The target was a MerR family transcriptional regulator from Bacillaceae, possibly a single domain of it.

Target sequence: MKECFSIGEVSRLFNVKISALRYYDEIGLLKPEYKDGQTNYRYYSTQQFERLDTIKYLRALGLPINKLLDFYNSQNTNTLLHLLKSQQAEIDR

Starting nanobody, numbered sequentially along the chain: QVQLVETGGGLVQPGGSLRLSCTASGFTVSDRIMTWYRQAPGKQRELVAVILSILDRTNYTDSVRGRFTISRDNTKNMVYLQMNSLKPEDTAVYYCNVSGSRSWGQGTQVTVSS

Predicted starting complex, target first:
Amino acid sequence: MKECFSIGEVSRLFNVKISALRYYDEIGLLKPEYKDGQTNYRYYSTQQFERLDTIKYLRALGLPINKLLDFYNSQNTNTLLHLLKSQQAEIDR
Amino acid sequence: QVQLVETGGGLVQPGGSLRLSCTASGFTVSDRIMTWYRQAPGKQRELVAVILSILDRTNYTDSVRGRFTISRDNTKNMVYLQMNSLKPEDTAVYYCNVSGSRSWGQGTQVTVSS
Repeated sequence: MKECFSIGEVSRLFNVKISALRYYDEIGLLKPEYKDGQTNYRYYSTQQFERLDTIKYLRALGLPINKLLDFYNSQNTNTLLHLLKSQQAEIDR
Repeated sequence: QVQLVETGGGLVQPGGSLRLSCTASGFTVSDRIMTWYRQAPGKQRELVAVILSILDRTNYTDSVRGRFTISRDNTKNMVYLQMNSLKPEDTAVYYCNVSGSRSWGQGTQVTVSS
């Protein structure tokens, strides 16, 4: 199995509450890479770090969660990439 | 094949600084999630820092936040870890890696001691 991080480790690394991570899983915004079959504990991979950071970043700037769901469900990655670059440019001013 | 070579480790006094380098081959570091891990004797390997692929945003474990900086140089295909204000608890072998790879380099030893 690839190296995986517990929900607690990810919460500390990205400074995102565990309750938020559980909520993202429940609504399909960010599903863990793996759930332990015995404990049902959530584990994430580094390949999911970009999506988590994007969610955190855009939520902090006020993007509604339903908009994030729309972007990811529609697979409209070009629009999302453009939004990220424009928001980063405003912060860097 | 993915290969990663870490350099720049050494012995430093508390409060000192080191810059670690990671030379990548078999892939380009641009647009990849790159990581630094460390492993102290008798301990599990732990993630230290990550640099993300789209905007080069970075994240750090609490113990190094504000002291360590991960960066990359796409023209040299290298990743760096600048370590400032080093403490004895930073003593470890440091490894870089690329997301999705199970291949590890030999690492570079960092020892912080008086």

All structures and outcomes described here were computed, and none was measured in an experiment.

The first variant was I54→F + R57→L + G100→Y. In the binder's CDR2, I54 had lain against target E50, L81 and L84, while R57 formed a salt bridge with target D53 and rested on Y57. G100 in CDR3 only grazed target T46 and Q47. The combination was predicted to impair binding severely, and no reliable complex emerged. Leucine cannot pair with an aspartate, so the missing salt bridge was a plausible cause, although the mutations were not separated.

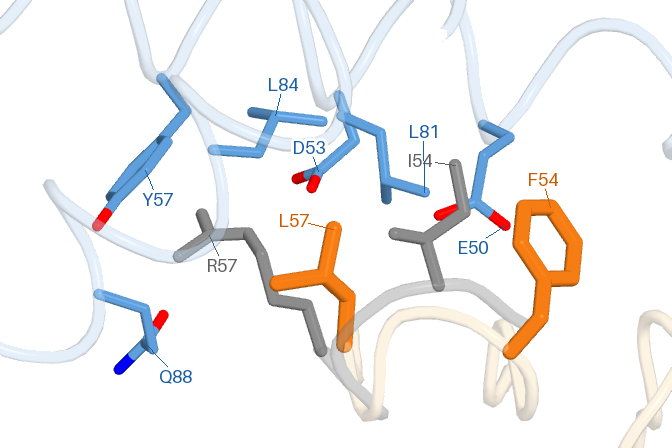
I54→F + R57→L laid onto the earlier pose near target E50, D53, Y57, L81 and L84, with old side chains gray, new ones orange and target residues blue. Each close-up shows one of several predicted models, with close polar atoms joined by dashes; the text follows the consensus of the predictions, so the two can differ.

S99→Y replaced a CDR3 serine that hydrogen-bonded to target T46 and the backbone of Q47. This mutation alone was predicted to impair binding greatly, leaving the docking uncertain. Tyrosine retains a hydroxyl but holds it much farther from the backbone, probably too far for these close partners.

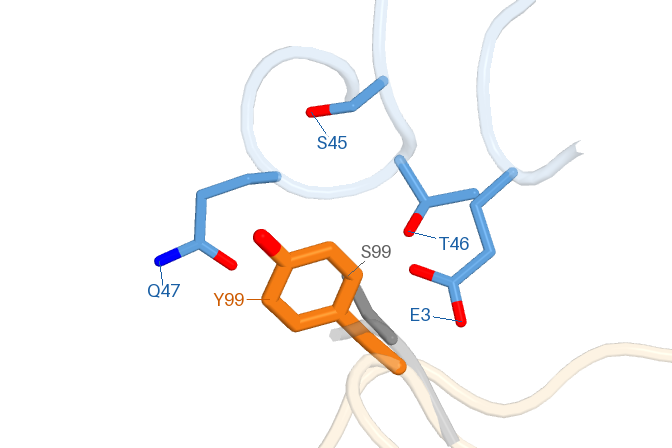
S99→Y beside target T46 and Q47.

In L52→V + R57→T + S99→T, the binder's contacts at 57 and 99 were altered together with L52, a CDR2 residue seated against target F49, E50 and D53. Binding was predicted to be heavily impaired, with no credible pose. Valine reaches less far than leucine, and threonine carries no charge to offer target D53, so several losses may have coincided.

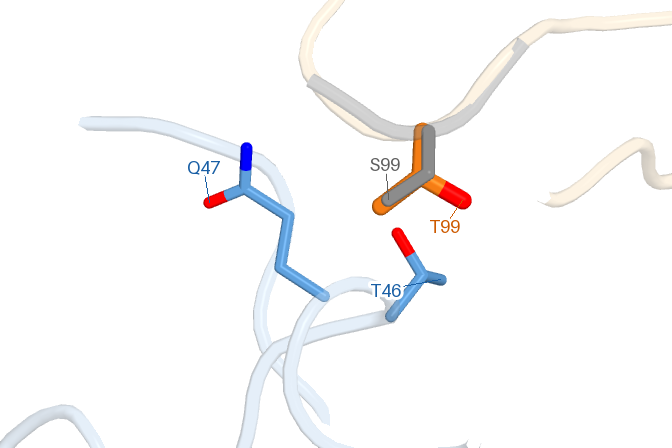
S99→T laid onto the earlier pose, with target T46 and Q47.

L52→N + I54→D + N59→I changed two nonpolar CDR2 residues flanking target E50, along with N59, which touched target L13 and F14. The predicted impairment was large, and the binder could not be placed with confidence. Polar side chains would be expected to cover target F49, L81 and L84 poorly, and an aspartate might also be repelled by E50.

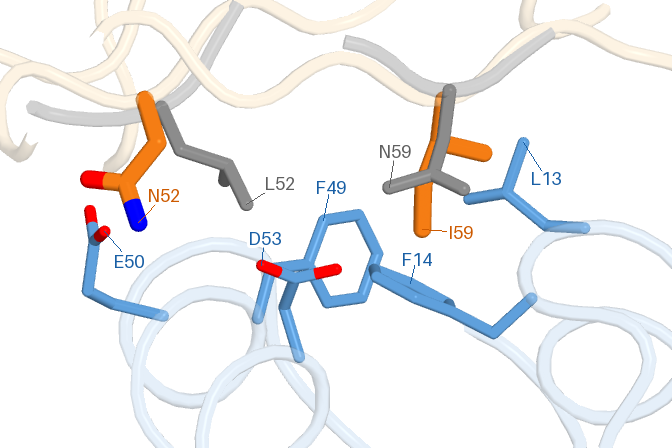
L52→N + N59→I laid onto the earlier pose, with target L13, F14, F49, E50 and D53.

L55→P acted on the CDR2 leucine that leaned on a helical stretch of the target at L84, K85 and Q88. It was predicted to impair binding sharply, and no dependable arrangement was found. Proline shortens the side chain and restricts the backbone, so it may have both removed packing and distorted the loop.

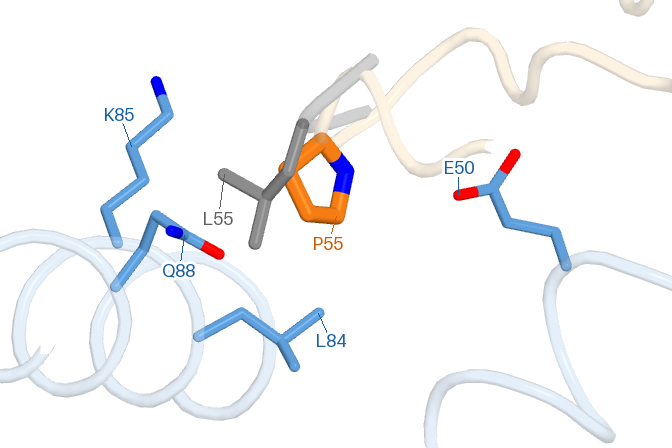
L55→P laid onto the earlier pose, near target L84, K85 and Q88.

The binder's S53 hydrogen-bonded to target E50 through its side chain and its backbone. Replacing it in S53→P was predicted to impair binding drastically, again without a trustworthy pose. Proline has neither a hydroxyl nor a backbone NH, which probably left it nothing to donate to the glutamate.

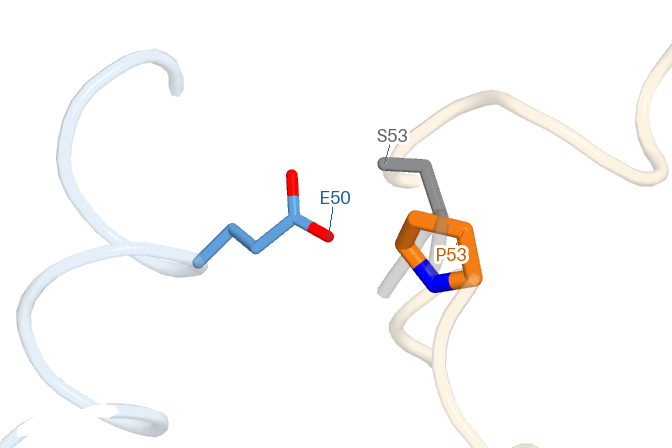
S53→P next to target E50.

I33→V + L52→I + G100→N combined a change at the binder's L52, against target F49, E50 and D53, with changes at two marginal positions. CDR1 residue I33 had skimmed target T46, Q47 and E50, and G100 the first two of these. The variant was predicted to impair binding. I52 kept the same partners, V33 met target E50, N100 met Q47, and L55 reached Y57. However, the backbones of binder S53 and I54 lost their hydrogen bonds to E50, and R57 approached the similarly charged target K56. A small displacement of CDR2 may have cost more than the added packing returned.

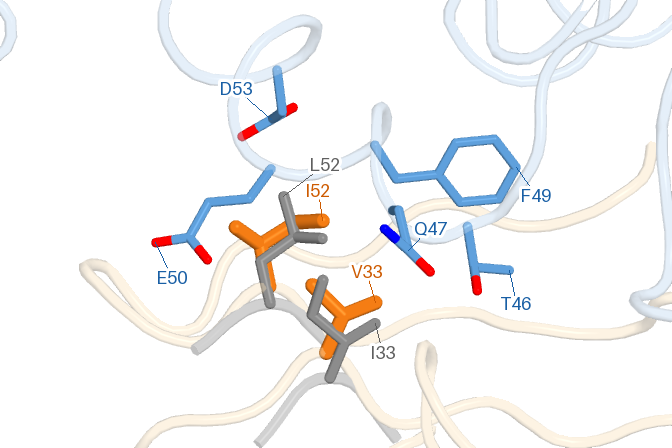
L52→I + I33→V among target T46, Q47, F49, E50 and D53.

R57→N changed only the binder arginine that paired with target D53 and lay along Y57. Predicted binding was profoundly impaired, and the model gave no convincing complex. Asparagine is polar but short and neutral, which suggested that this position needed arginine's reach, its charge or both.

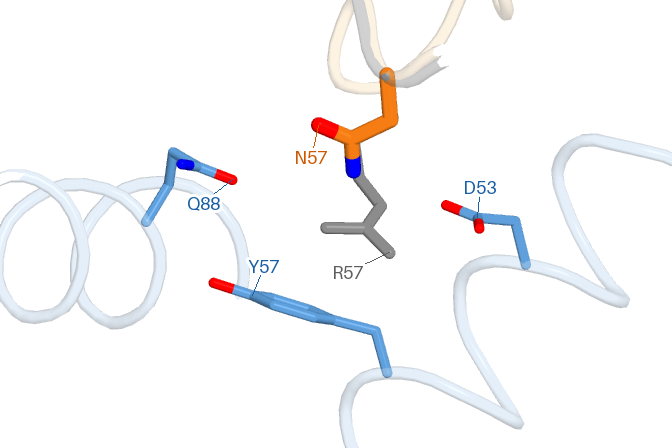
R57→N laid onto the earlier pose, with target D53 and Y57.

I33→H + L52→K + R57→Y altered the binder's light CDR1 contact, its leucine against target F49 and its salt bridge to D53. A large impairment of binding was predicted, with the pose unresolved. Although lysine brought a positive charge toward target E50 and D53, it apparently could not compensate for losing the leucine and arginine.

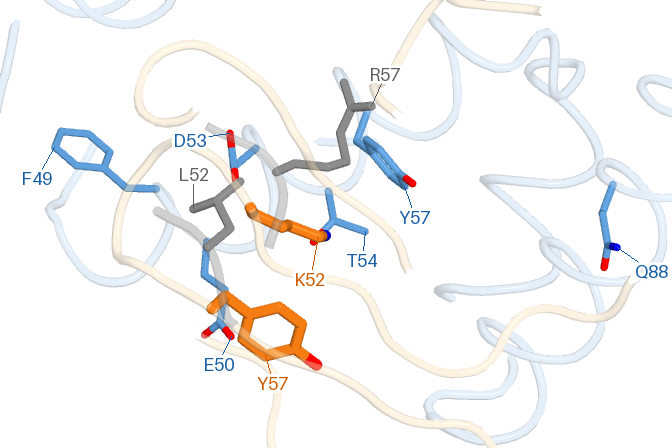
L52→K + R57→Y near target F49, E50, D53 and Y57.

S53→Y returned to the binder serine whose hydroxyl and backbone engaged target E50. This variant was predicted to improve binding and became the current lead. Y53 preserved the backbone hydrogen bond and rested against E50 instead of bonding through its side chain. Binder I33 also settled onto E50, and L55 onto target Y57. Set beside the proline result, this suggested that the serine hydroxyl was dispensable provided the backbone interaction survived.

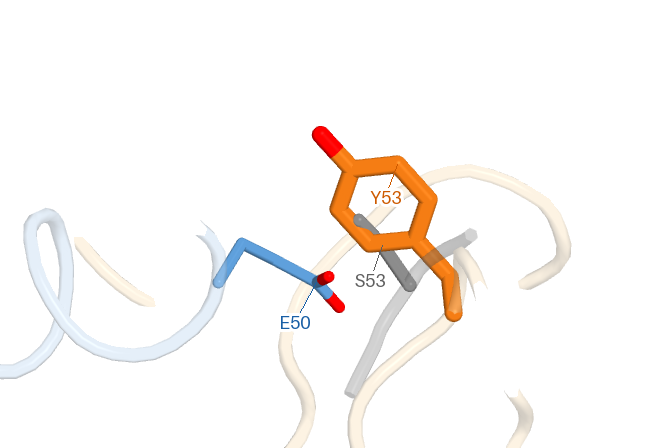
S53→Y alongside target E50.

I33→E + Y53→S + R102→S was made on that new lead, in which I33 touched target Q47 and E50, Y53 lay on E50, and R102 in CDR3 had no lasting target contact. It was predicted to improve binding further and became the current lead in turn. E33 lay against target T46 and F49, S53 regained its side-chain hydrogen bond to E50, and S102 stayed clear of the target. Framework L47 gained packing against target E9 and F49 and a backbone hydrogen bond to E9, whereas V50 left F49 and S99 stopped packing against T46. A slight reseating of the binder may explain the gain, but no single mutation could be credited.

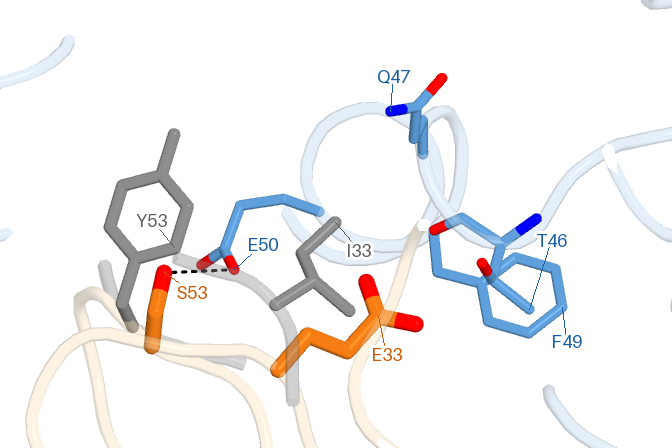
I33→E + Y53→S with target T46, Q47, F49 and E50.

R57→K + N59→F + S99→D changed three polar contacts of the current lead. R57 paired with target D53, S99 hydrogen-bonded to T46, and N59 now hydrogen-bonded to D53 and K56 while touching L13 and F14. The variant was predicted to impair binding severely and yielded no reliable pose. Lysine conserved the charge at 57, but phenylalanine could not reproduce the asparagine's hydrogen bonds, and any of the mutations might have contributed.

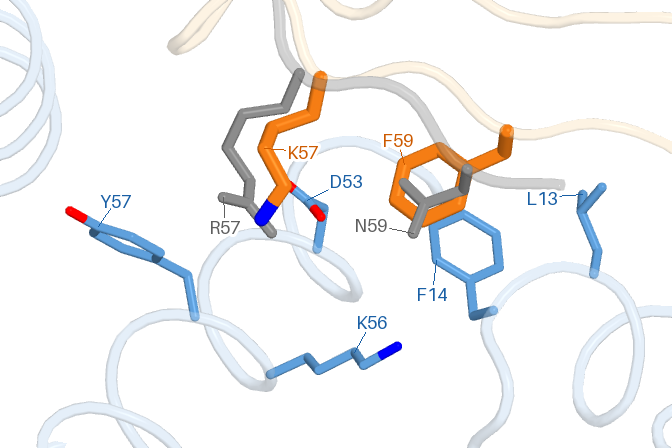
N59→F + R57→K near target L13, F14, D53, K56 and Y57.

E33→M + L52→F + I54→L replaced binder residues that lay, respectively, on target T46 and F49, on F49, E50 and D53, and on E50 and L81. Binding was predicted to be impaired. M33 kept the same partners, F52 additionally reached target F14, and L54 shifted its packing to L84 while retaining the backbone bond to E50. Binder N59 gained a hydrogen bond to the backbone of target L13, but in the framework Y37 lost target F5 and L47 lost E9. Extra bulk at 52 may have tilted the framework away.

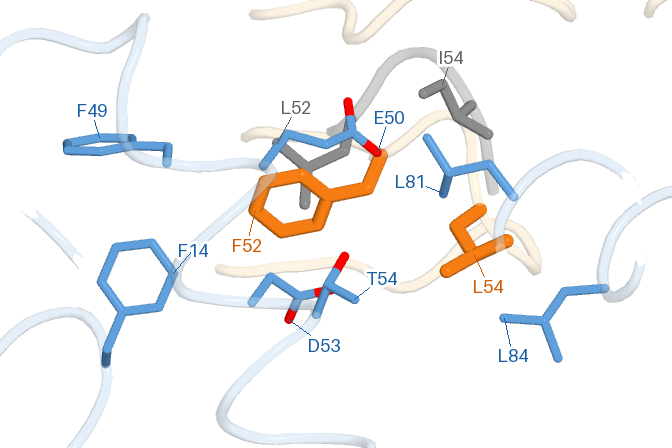
L52→F + I54→L among target F14, F49, E50, D53, L81 and L84.

E33→D + S53→N + I54→L involved the binder glutamate on target T46 and F49 and the two CDR2 residues hydrogen-bonded to E50. This set was predicted to impair binding. D33 lost the packing and sat near the likewise negative E50, N53 made no stable contact, and L54 touched E50, L81 and L84 without the backbone hydrogen bond. Binder Y60 also lost its backbone pairing with target L13, and S99 its bond to T46. Charge repulsion and a looser hold on E50 were likely contributors.

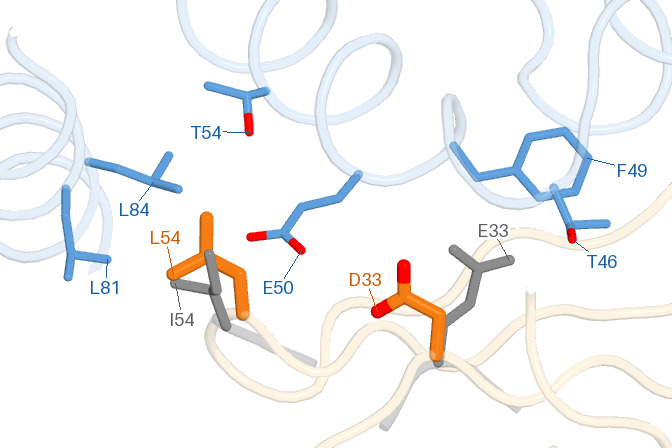
I54→L + E33→D near target T46, F49, E50, L81 and L84.

I54→Y enlarged the binder side chain resting on target E50 and L81. It was predicted to leave binding essentially unchanged, and the current lead was retained. Y54 kept those contacts and the backbone bond to E50, and added target L84. The site evidently had room for a ring without rewarding it, making phenylalanine a less likely explanation for the first variant's result.

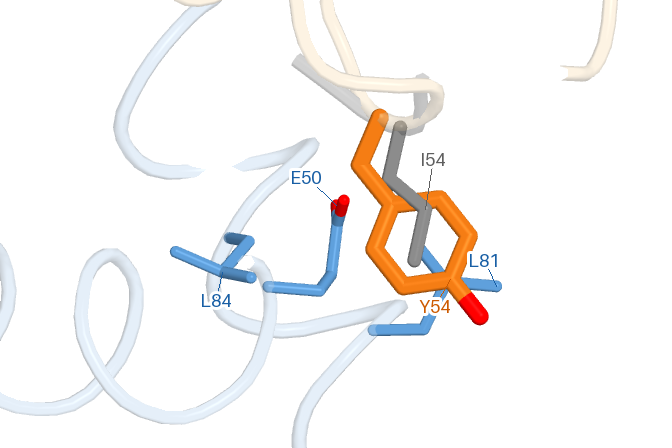
I54→Y against target E50, L81 and L84.

E33→M + I54→L + L55→G removed the binder's leucine side chain from target L84 and Q88, while also changing the residues against T46 and F49 and against E50 and L81. The prediction was a drastic impairment of binding, with no well-defined complex. M33 and L54 had earlier been compatible with a pose, albeit alongside F52, so suspicion fell on glycine, which offers no side chain for packing and makes the loop more flexible.

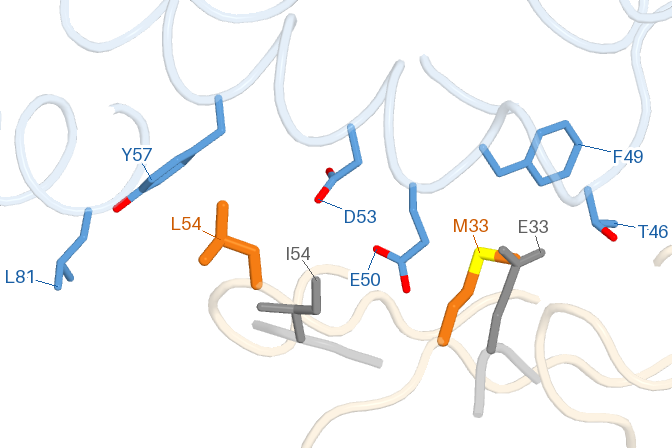
E33→M + I54→L near target T46, F49, E50 and L81.

S53→K + R57→L + N59→Q altered the CDR2 residues that hydrogen-bonded to target E50, paired with D53, and linked D53 with K56. It was predicted to impair binding greatly, and the docking was uncertain. Loss of the arginine could have been sufficient, so little could be inferred about lysine at 53 or the longer amide at 59.

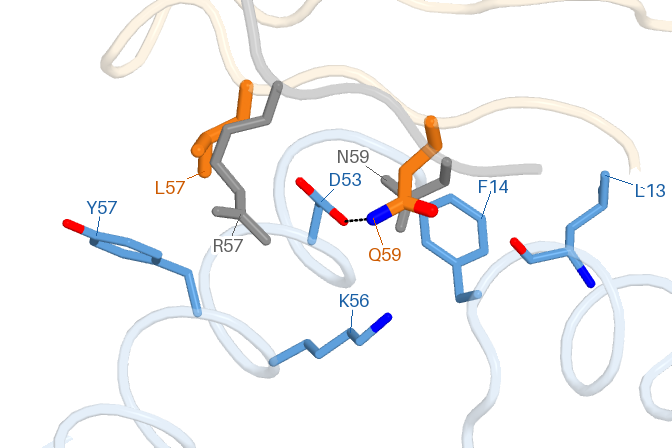
N59→Q + R57→L with target L13, F14, D53, K56 and Y57.

D56→N + R57→K + S99→G changed a CDR2 aspartate with no persistent target contact, the arginine paired with target D53, and the serine bonded to T46. Here too binding was predicted to be heavily impaired, without a credible pose. Glycine removed the hydroxyl, and lysine may have been a poor substitute for arginine's flat, multiply bonding tip, but their effects could not be disentangled.

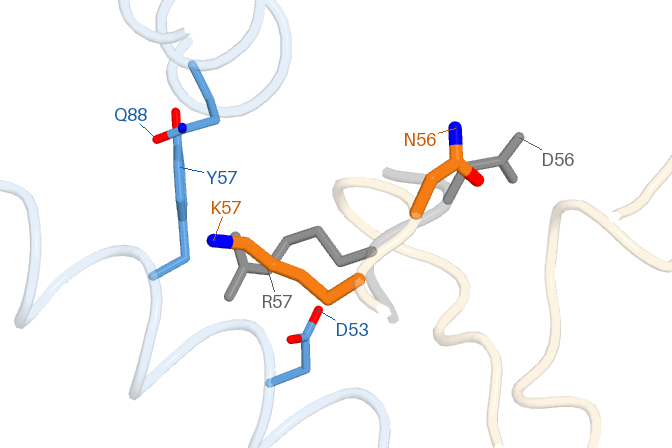
R57→K + D56→N near target D53 and Y57.

The best design overall came from I33→E + Y53→S + R102→S. Because position 53 had reverted to serine, it differed from the starting nanobody only by I33→E + R102→S. Its predicted binding was greatly improved over the start, although the modelled interface was only moderately confident.

Best design: QVQLVETGGGLVQPGGSLRLSCTASGFTVSDREMTWYRQAPGKQRELVAVILSILDRTNYTDSVRGRFTISRDNTKNMVYLQMNSLKPEDTAVYYCNVSGSSSWGQGTQVTVSS

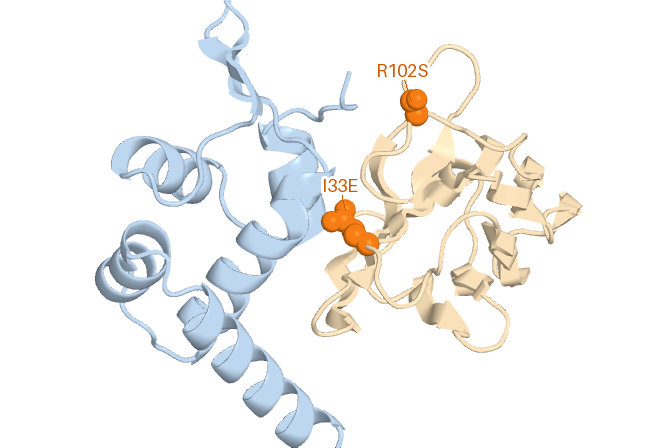
The whole final complex, with the target pale blue, the binder pale orange and the side chains that differ from the start as orange spheres.

The predictions favored a binder whose CDR2 engaged the acidic target residues E50 and D53 while covering the nonpolar surface around them. Arginine was preferred at binder position 57, against target D53 and Y57. Every variant replacing it fared far worse, although only asparagine was tested alone. Positions 53 and 54 were best served by backbones able to hydrogen-bond to E50, with serine or tyrosine at 53 and isoleucine or tyrosine at 54. Leucine was favored at 55, against target L84 and Q88, and a small serine at 99, bonded to T46. Leucine at 52 and asparagine at 59 also appeared worth keeping, though they were changed only in combinations.

Glutamate at binder position 33 and serine at 102 were favored together. The best design also drew on its framework, with Y37 on target F5, L47 on F5, E9, L13 and F49, R45 paired with E3, and Y60 bonded to the backbone of L13. The predictions argued against proline at 53 or 55 and a bulky ring at 99 and, less directly, against glycine at 55 or aspartate at 33. More generally, they disfavored added packing that came at the expense of the backbone bonds to target E50 or the framework contacts.